Designing a minibinder for an Erysipelothrix PRD domain protein

The target is a PRD domain-containing protein from Erysipelothrix.

Target sequence: MEERLKVLRENNIIDQDVHDYCLNVYEGIIKREGLDSSAAEVLLTHLAMATQRIRNDDVVNAMDDFILDEIKMFADFERVQVLTTEILTDGVVEFPDSEMQFIWLHLSNVLRENGGDN

Starting binder sequence: QRRLSEEEFDRLFERAERYLQEGNATEEEVRELMDEFDEAAAASDPFTAAVYRTTFYYYAEILLFRVRQ

Computed backbone of the complex, before any changes:
Amino acid sequence: MEERLKVLRENNIIDQDVHDYCLNVYEGIIKREGLDSSAAEVLLTHLAMATQRIRNDDVVNAMDDFILDEIKMFADFERVQVLTTEILTDGVVEFPDSEMQFIWLHLSNVLRENGGDN
Amino acid sequence: QRRLSEEEFDRLFERAERYLQEGNATEEEVRELMDEFDEAAAASDPFTAAVYRTTFYYYAEILLFRVRQ
Repeated sequence: MEERLKVLRENNIIDQDVHDYCLNVYEGIIKREGLDSSAAEVLLTHLAMATQRIRNDDVVNAMDDFILDEIKMFADFERVQVLTTEILTDGVVEFPDSEMQFIWLHLSNVLRENGGDN
Repeated sequence: QRRLSEEEFDRLFERAERYLQEGNATEEEVRELMDEFDEAAAASDPFTAAVYRTTFYYYAEILLFRVRQ
């Protein structure tokens, strides 16, 4: 988990406070929820890169509707929404809806991989 | 469990990370990486492909920006 964030920091891809924010998400939310996995590593990598891109005024395109529909059909979609809100509450930037929806995507993958239970 | 497609995506991410750390990839090498990703994505279920595509595109955009510097 920490190694990929370290690579991004050491290569000046993300700022130090972005790096620290993502470690706090890992320690405070990911571990608490029992979601520590390779899928969570991908989520945190995405979170770090997205946060830095938003800080640099570099907004991405909206997600394709067919993927969004898949996310909304996920049985645990309400948990995805709650966790996403919690993750983004302490963020160092404000996430536009398009970036928030990509966090939904990654959390859906994490919850699918872990079965959603500890 | 996602075994074979996840392994292929992990190898592509590892290569993207090596290009980022080493800083010596050419635009052609980055495009080849992107083509290989597209092939892996086409061979995978759409949800899994979408998960890895979002993170991969961030790597690809950074790499393309750097090779043009």

All structures here are modeled, so every effect on binding is a prediction, not a measurement.

1. Does the binder's T54S mutant hold onto the target as well as the starting design, our initial reference? Result: Yes, and it is predicted to hold even better. In helix 3, serine keeps threonine's contact with target Phe102 and its hydrogen bond to target His106. Binder Thr55 gains a hydrogen bond to target His46, which may account for the improvement. This mutant becomes the reference.

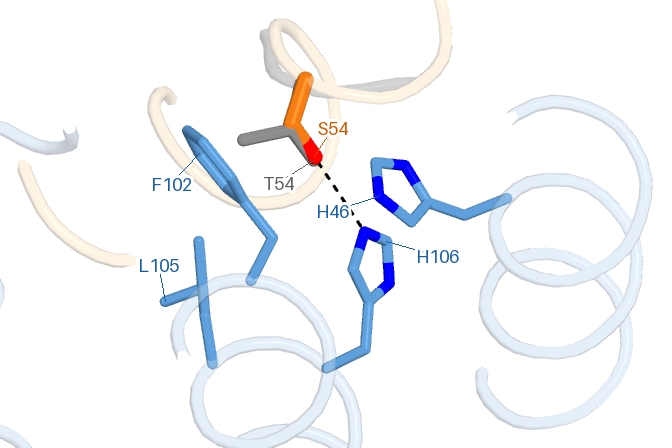
T54S, with the old side chain in gray, the new one in orange, and target His46, Phe102, Leu105 and His106 in blue. Dashes in these pictures mark polar contacts in a single prediction; the discussion ignores those that don't recur across predictions.

2. Would the Y58P mutant bind better or worse than the reference? Result: Better, by prediction. Tyrosine in helix 3 lies against target His46, Met49, Ala50 and Arg53 and hydrogen-bonds to Glu99, whereas proline only grazes Met49 and Arg53. Binder Ser54 gains a backbone hydrogen bond to target His46, and binder Tyr59 reaches target Leu8, but other contacts disappear. Proline usually strains a helix, and the contacts do not clearly explain the gain. Y58P is carried forward.

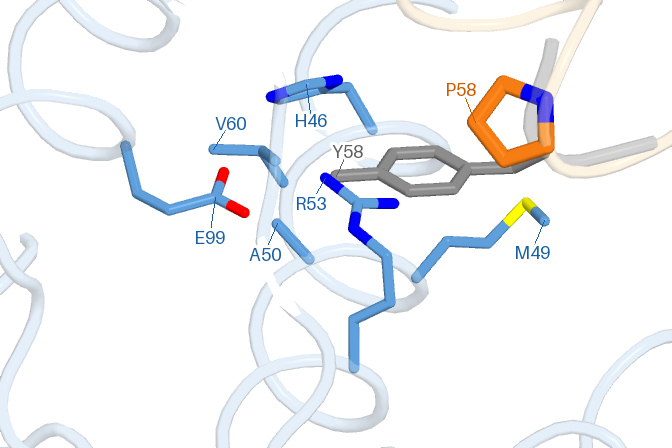
Y58P beside target His46, Met49, Ala50, Arg53 and Glu99.

3. Compared with the reference, does F9Y/P58S improve binding? Result: No, predicted binding declines. Neither ring at position 9 in helix 1 touches the target steadily. Ser58 meets target Met49 and hydrogen-bonds to Arg53, while binder Ser54 loses its backbone bond to target His46. That loss may matter, but the replacements cannot be judged separately.

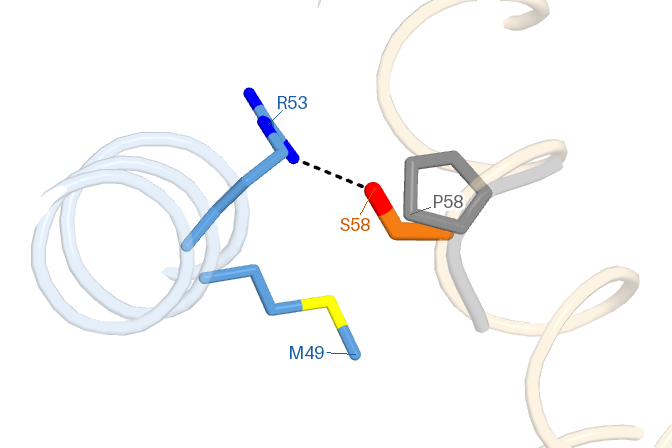
P58S beside target Met49 and Arg53.

4. Does A50L/P58I hold onto the target as well as the reference? Result: No, it is predicted to hold far less well. In helix 3, Leu50 adds target Phe102 to alanine's contacts with Ile67 and Leu105, and Ile58 rests against target Met49. Binder Ser54 again loses its backbone bond. The larger side chains may shift the helix, though the contacts alone do not explain so large a drop.

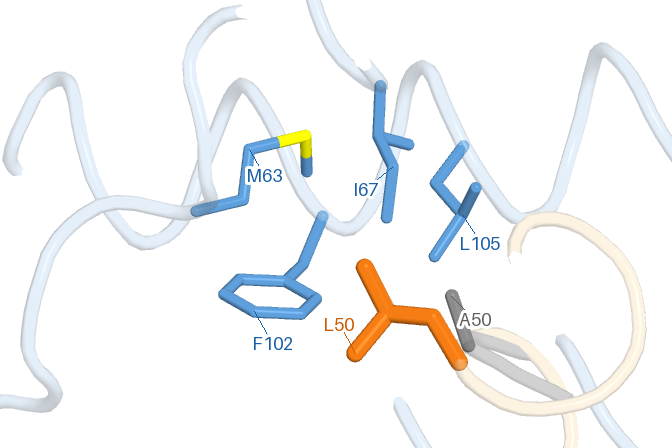
A50L beside target Met63, Ile67, Phe102 and Leu105.

5. Would E6F/T55V bind better or worse? Result: Better than the reference, as modeled. Glu6 in helix 1 sits near the like charge of target Glu113; phenylalanine removes that pairing and lies against target Ser38 and Val42. In helix 3, Val55 gives up threonine's hydrogen bond to target His106 but keeps Val42 and Thr45 and adds His46. Either nonpolar replacement could drive the gain, which comes despite losing binder Ser54's backbone bond. Both are kept.

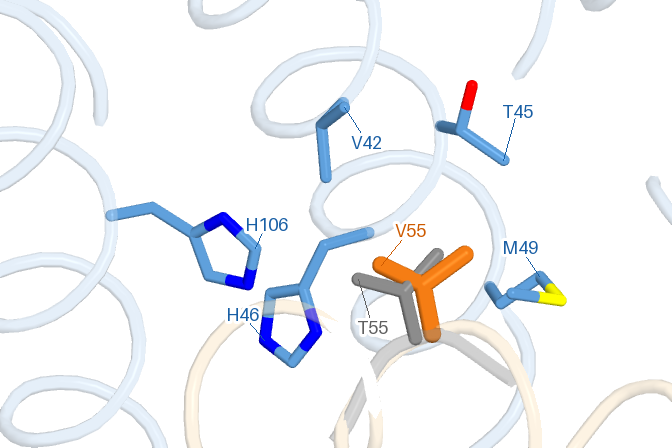
T55V beside target Val42, Thr45, His46 and His106.

6. Does V51K improve on the reference? Result: No, predicted binding falls sharply. Like valine, lysine in helix 3 touches target Leu105 and Asn109, and it adds hydrogen bonds to Asn109 and, through its backbone, His106. However, binder Phe47 loses target Ser108, and binder Val55 loses target Val42. A charged side chain probably suits this partly nonpolar site poorly.

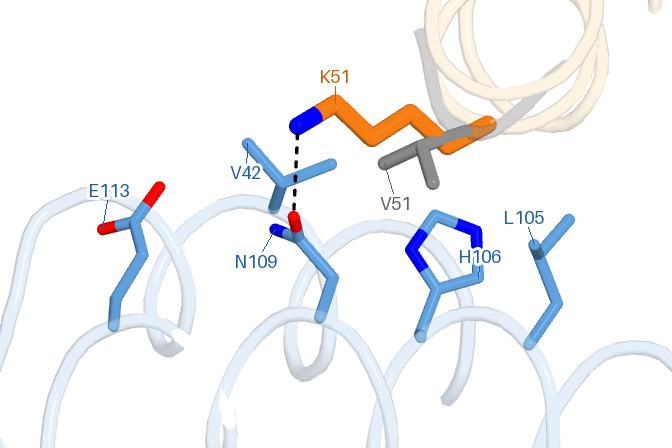
V51K beside target Leu105, His106 and Asn109.

7. Does E17Q/A50F keep as good a grip as the reference? Result: No, its predicted grip is weaker. In helix 1, Gln17 trades glutamate's salt bridge with target Arg4 for a hydrogen bond and touches Val7. Phe50 extends beyond target Ile67 to Met63, Phe102 and Leu105, while binder Phe47 loses target Ser108 and Asn109. Lost charge, added bulk or both could be responsible.

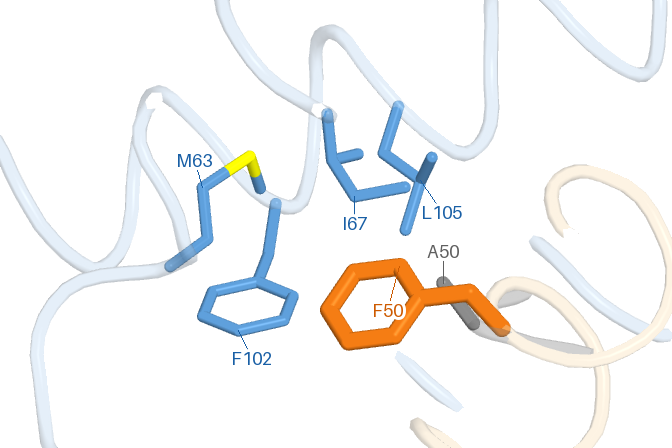
A50F beside target Met63, Ile67, Phe102 and Leu105.

8. Would E17A bind better or worse? Result: Worse than the reference, by prediction. Alanine makes no steady contact, so the packing and salt bridge that glutamate offers target Arg4 are gone. Binder Glu14 pairs with Arg4 instead, apparently without making up the loss. This lone replacement supports keeping an acid at position 17.

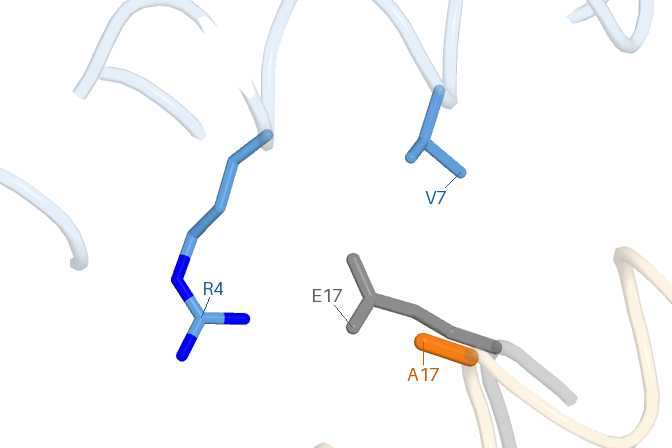
E17A beside target Arg4 and Val7.

9. Compared with the reference, does E17H/A50G improve binding? Result: No, computed binding declines greatly. His17 touches target Arg4 and Val7 without a salt bridge. Gly50 gives up alanine's contact with target Ile67, only brushes Leu105, and may loosen helix 3. Binder Phe6 also loses target Ser38 and Val42, and binder Asp10 loses its salt bridge to target Arg4. Neither replacement can be blamed alone.

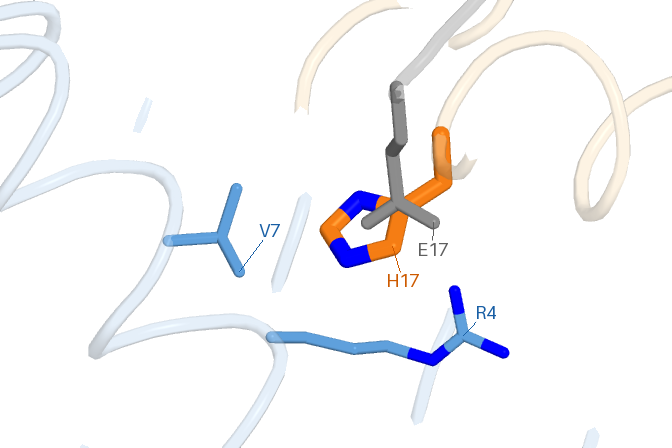
E17H beside target Arg4 and Val7.

10. Does F9L hold on as well as the reference? Result: No, it is expected to hold less well. Phenylalanine only skims target Val42, and leucine makes no steady contact. Binder Phe6 loses target Ser38 and Val42, and binder Arg2 approaches the like charge of target Arg112. The ring may help indirectly, by positioning helix 1.

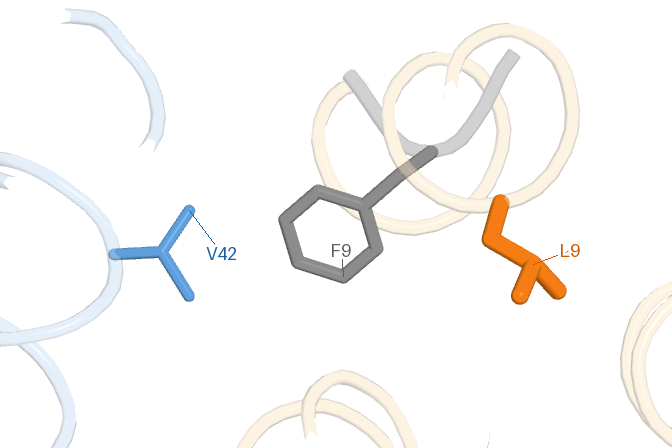
F9L beside target Val42.

11. Would E14M/V55S bind better or worse? Result: Far worse than the reference, as modeled. Position 14 in helix 1 hardly reaches target Arg4 with either side chain. Val55 nestles against target Val42, Thr45 and His46, whereas serine makes only glancing contacts. Lost nonpolar packing is the likelier cause, though it is not isolated. Binder Ser54 regains its backbone bond, so that bond is no guarantee of improvement.

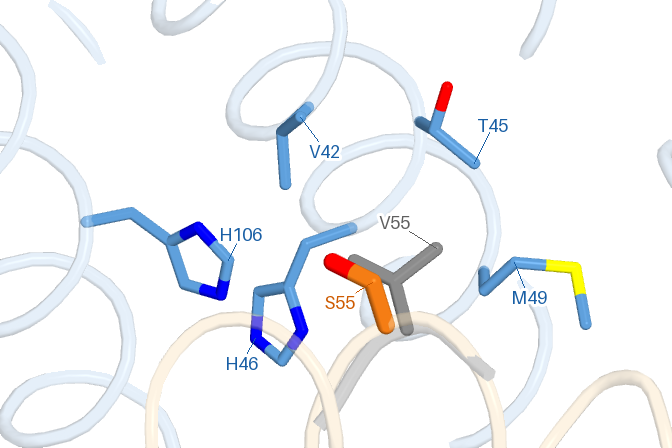
V55S beside target Val42, Thr45, His46 and His106.

12. Does F13M/D45S improve on the reference? Result: Yes, predicted binding improves. In helix 1, Met13 keeps phenylalanine's contact with target Arg4 but drops Thr45. Binder position 45, in a loop, has no steady contact before or after. Binder Phe6 gains target Glu41, binder Glu17 gains target Val7, and binder Ser54 recovers its backbone bond, while binder Ala50 and Val55 each lose some packing. The helices may settle more favorably, but credit cannot be divided. Both replacements enter the reference.

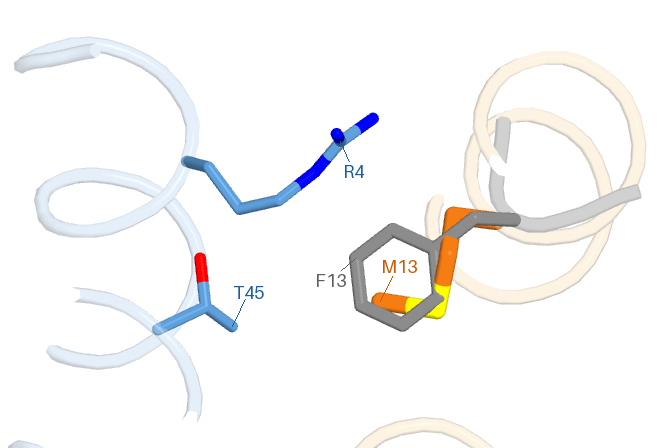
F13M beside target Arg4 and Thr45.

13. Does A50V/S54Y hold onto the target as well as the reference? Result: No, it is predicted to hold far less well, and no reliable bound arrangement emerges. In the reference, Ala50 lies lightly against target Ile67 and Leu105, while Ser54 touches target Phe102 and hydrogen-bonds to His46 and His106. Enlarging both plausibly overcrowds this face of helix 3.

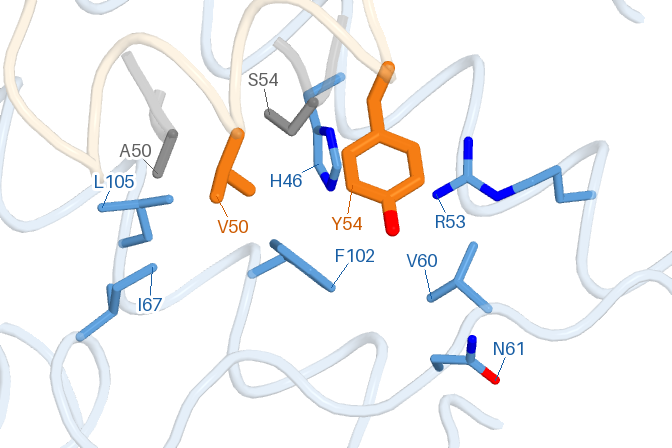
S54Y and A50V beside target His46, Ile67, Phe102 and Leu105.

14. Would F9Y alone bind better or worse? Result: Neither; the prediction is about the same. Phe9 now rests against target Val42, and tyrosine does likewise, so the added hydroxyl seems tolerated. This points toward P58S as the cause of the decline in mutant 3, although the background differs. The reference keeps Phe9.

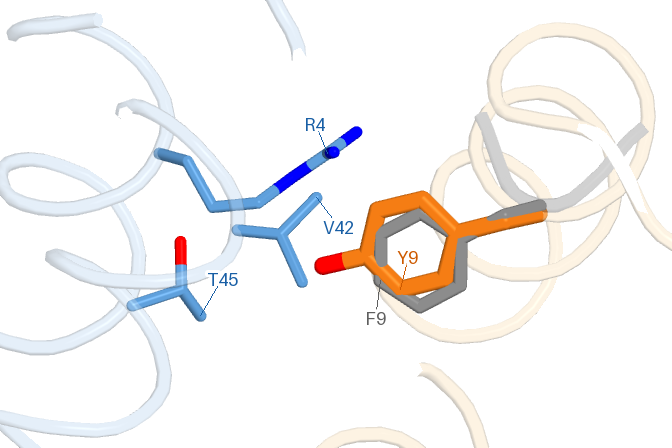
F9Y beside target Arg4, Val42 and Thr45.

15. Compared with the reference, does L20Q/V51D improve binding? Result: No, predicted binding drops steeply, and the mutant cannot be placed reliably on the target. In the reference, Leu20 in helix 1 covers target Asn11 and Ile13, and Val51 meets target Leu105 and Asn109. Both patches probably favor nonpolar partners, and burying aspartate would be costly, consistent with lysine's result at position 51.

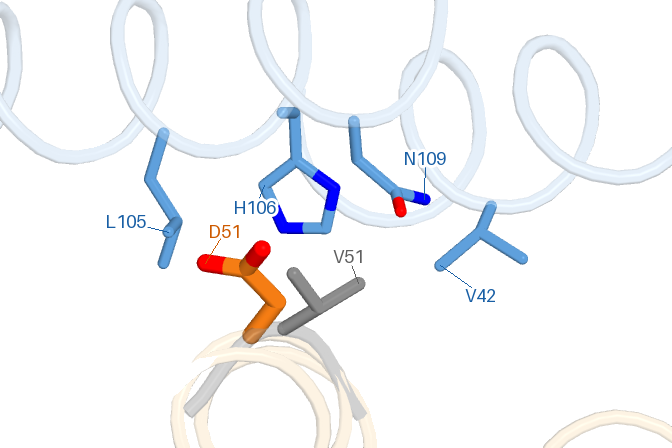
V51D, laid onto the reference's pose, beside target Leu105, His106 and Asn109.

16. Does F9L/L20R hold on as well as the reference? Result: No, its modeled hold is much weaker. Leu9 keeps the contact with target Val42. Arg20 touches and hydrogen-bonds to target Asn11 but abandons Ile13, which binder Tyr59 now reaches. Losing leucine's nonpolar contact at position 20 may hurt, but F9L is unfavorable by itself in mutant 10 and may share the blame.

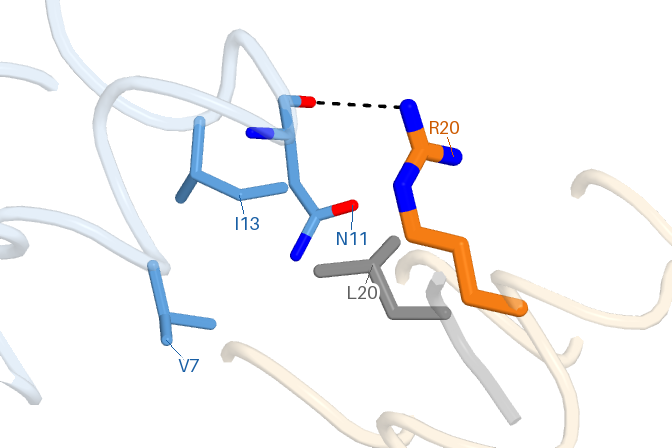
L20R beside target Val7, Asn11 and Ile13.

17. Would S54T bind better or worse? Result: Neither; predicted binding is on a par with the reference. Threonine keeps serine's side-chain hydrogen bonds to target His46 and His106 and its contact with Phe102, trading the backbone bond for packing against His46. Serine's earlier advantage therefore seems to depend on the surrounding residues. Ser54 stays.

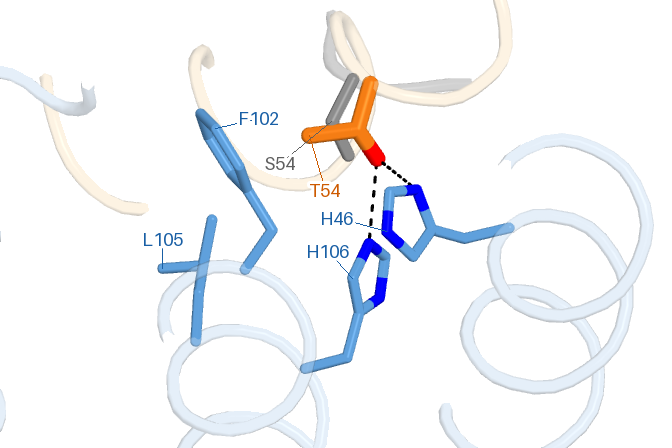
S54T beside target His46, Phe102, Leu105 and His106.

The best design is mutant 12, which carries E6F/F13M/D45S/T54S/T55V/Y58P. It is predicted to bind far better than the starting design, and its interface is modeled with confidence.

Final binder sequence: QRRLSFEEFDRLMERAERYLQEGNATEEEVRELMDEFDEAAAASSPFTAAVYRSVFYPYAEILLFRVRQ

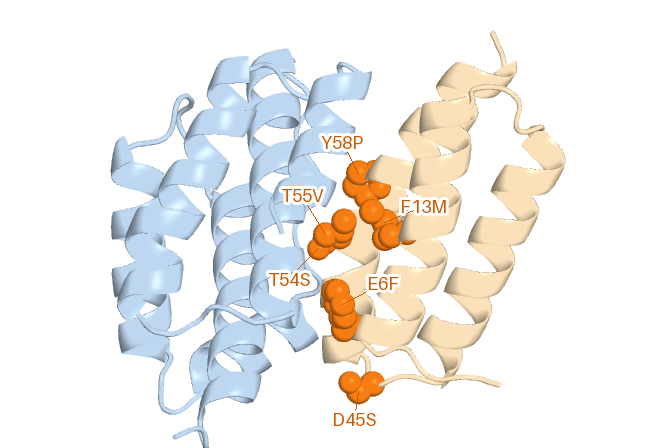
The final complex, with the target in pale blue, the binder in pale orange and the side chains that differ from the start as orange spheres.

On binder helix 3, the predictions favor a small hydroxyl side chain at 54 for target His46 and His106, with compact nonpolar residues at 51 for target Leu105 and at 55 for target Thr45 and His46. Alanine at 50 and proline at 58 fare best, though their later alternatives always come with other replacements. Binder Phe47, Tyr59, Ile62 and Arg66 also carry the interface but are never varied.

On binder helix 1, the predictions favor aromatic rings at 6 and 9 near target Val42, glutamate at 17 for target Arg4, and leucine at 20 for target Ile13. Methionine at 13 also meets Arg4, though its benefit, like that of Phe6, is not isolated. The changes to avoid appear to be charge at 51, polar residues at 20, added bulk around 50 and 54, serine at 55 and removal of the acid at 17. Extra hydrogen bonds or contacts do not by themselves raise predicted binding.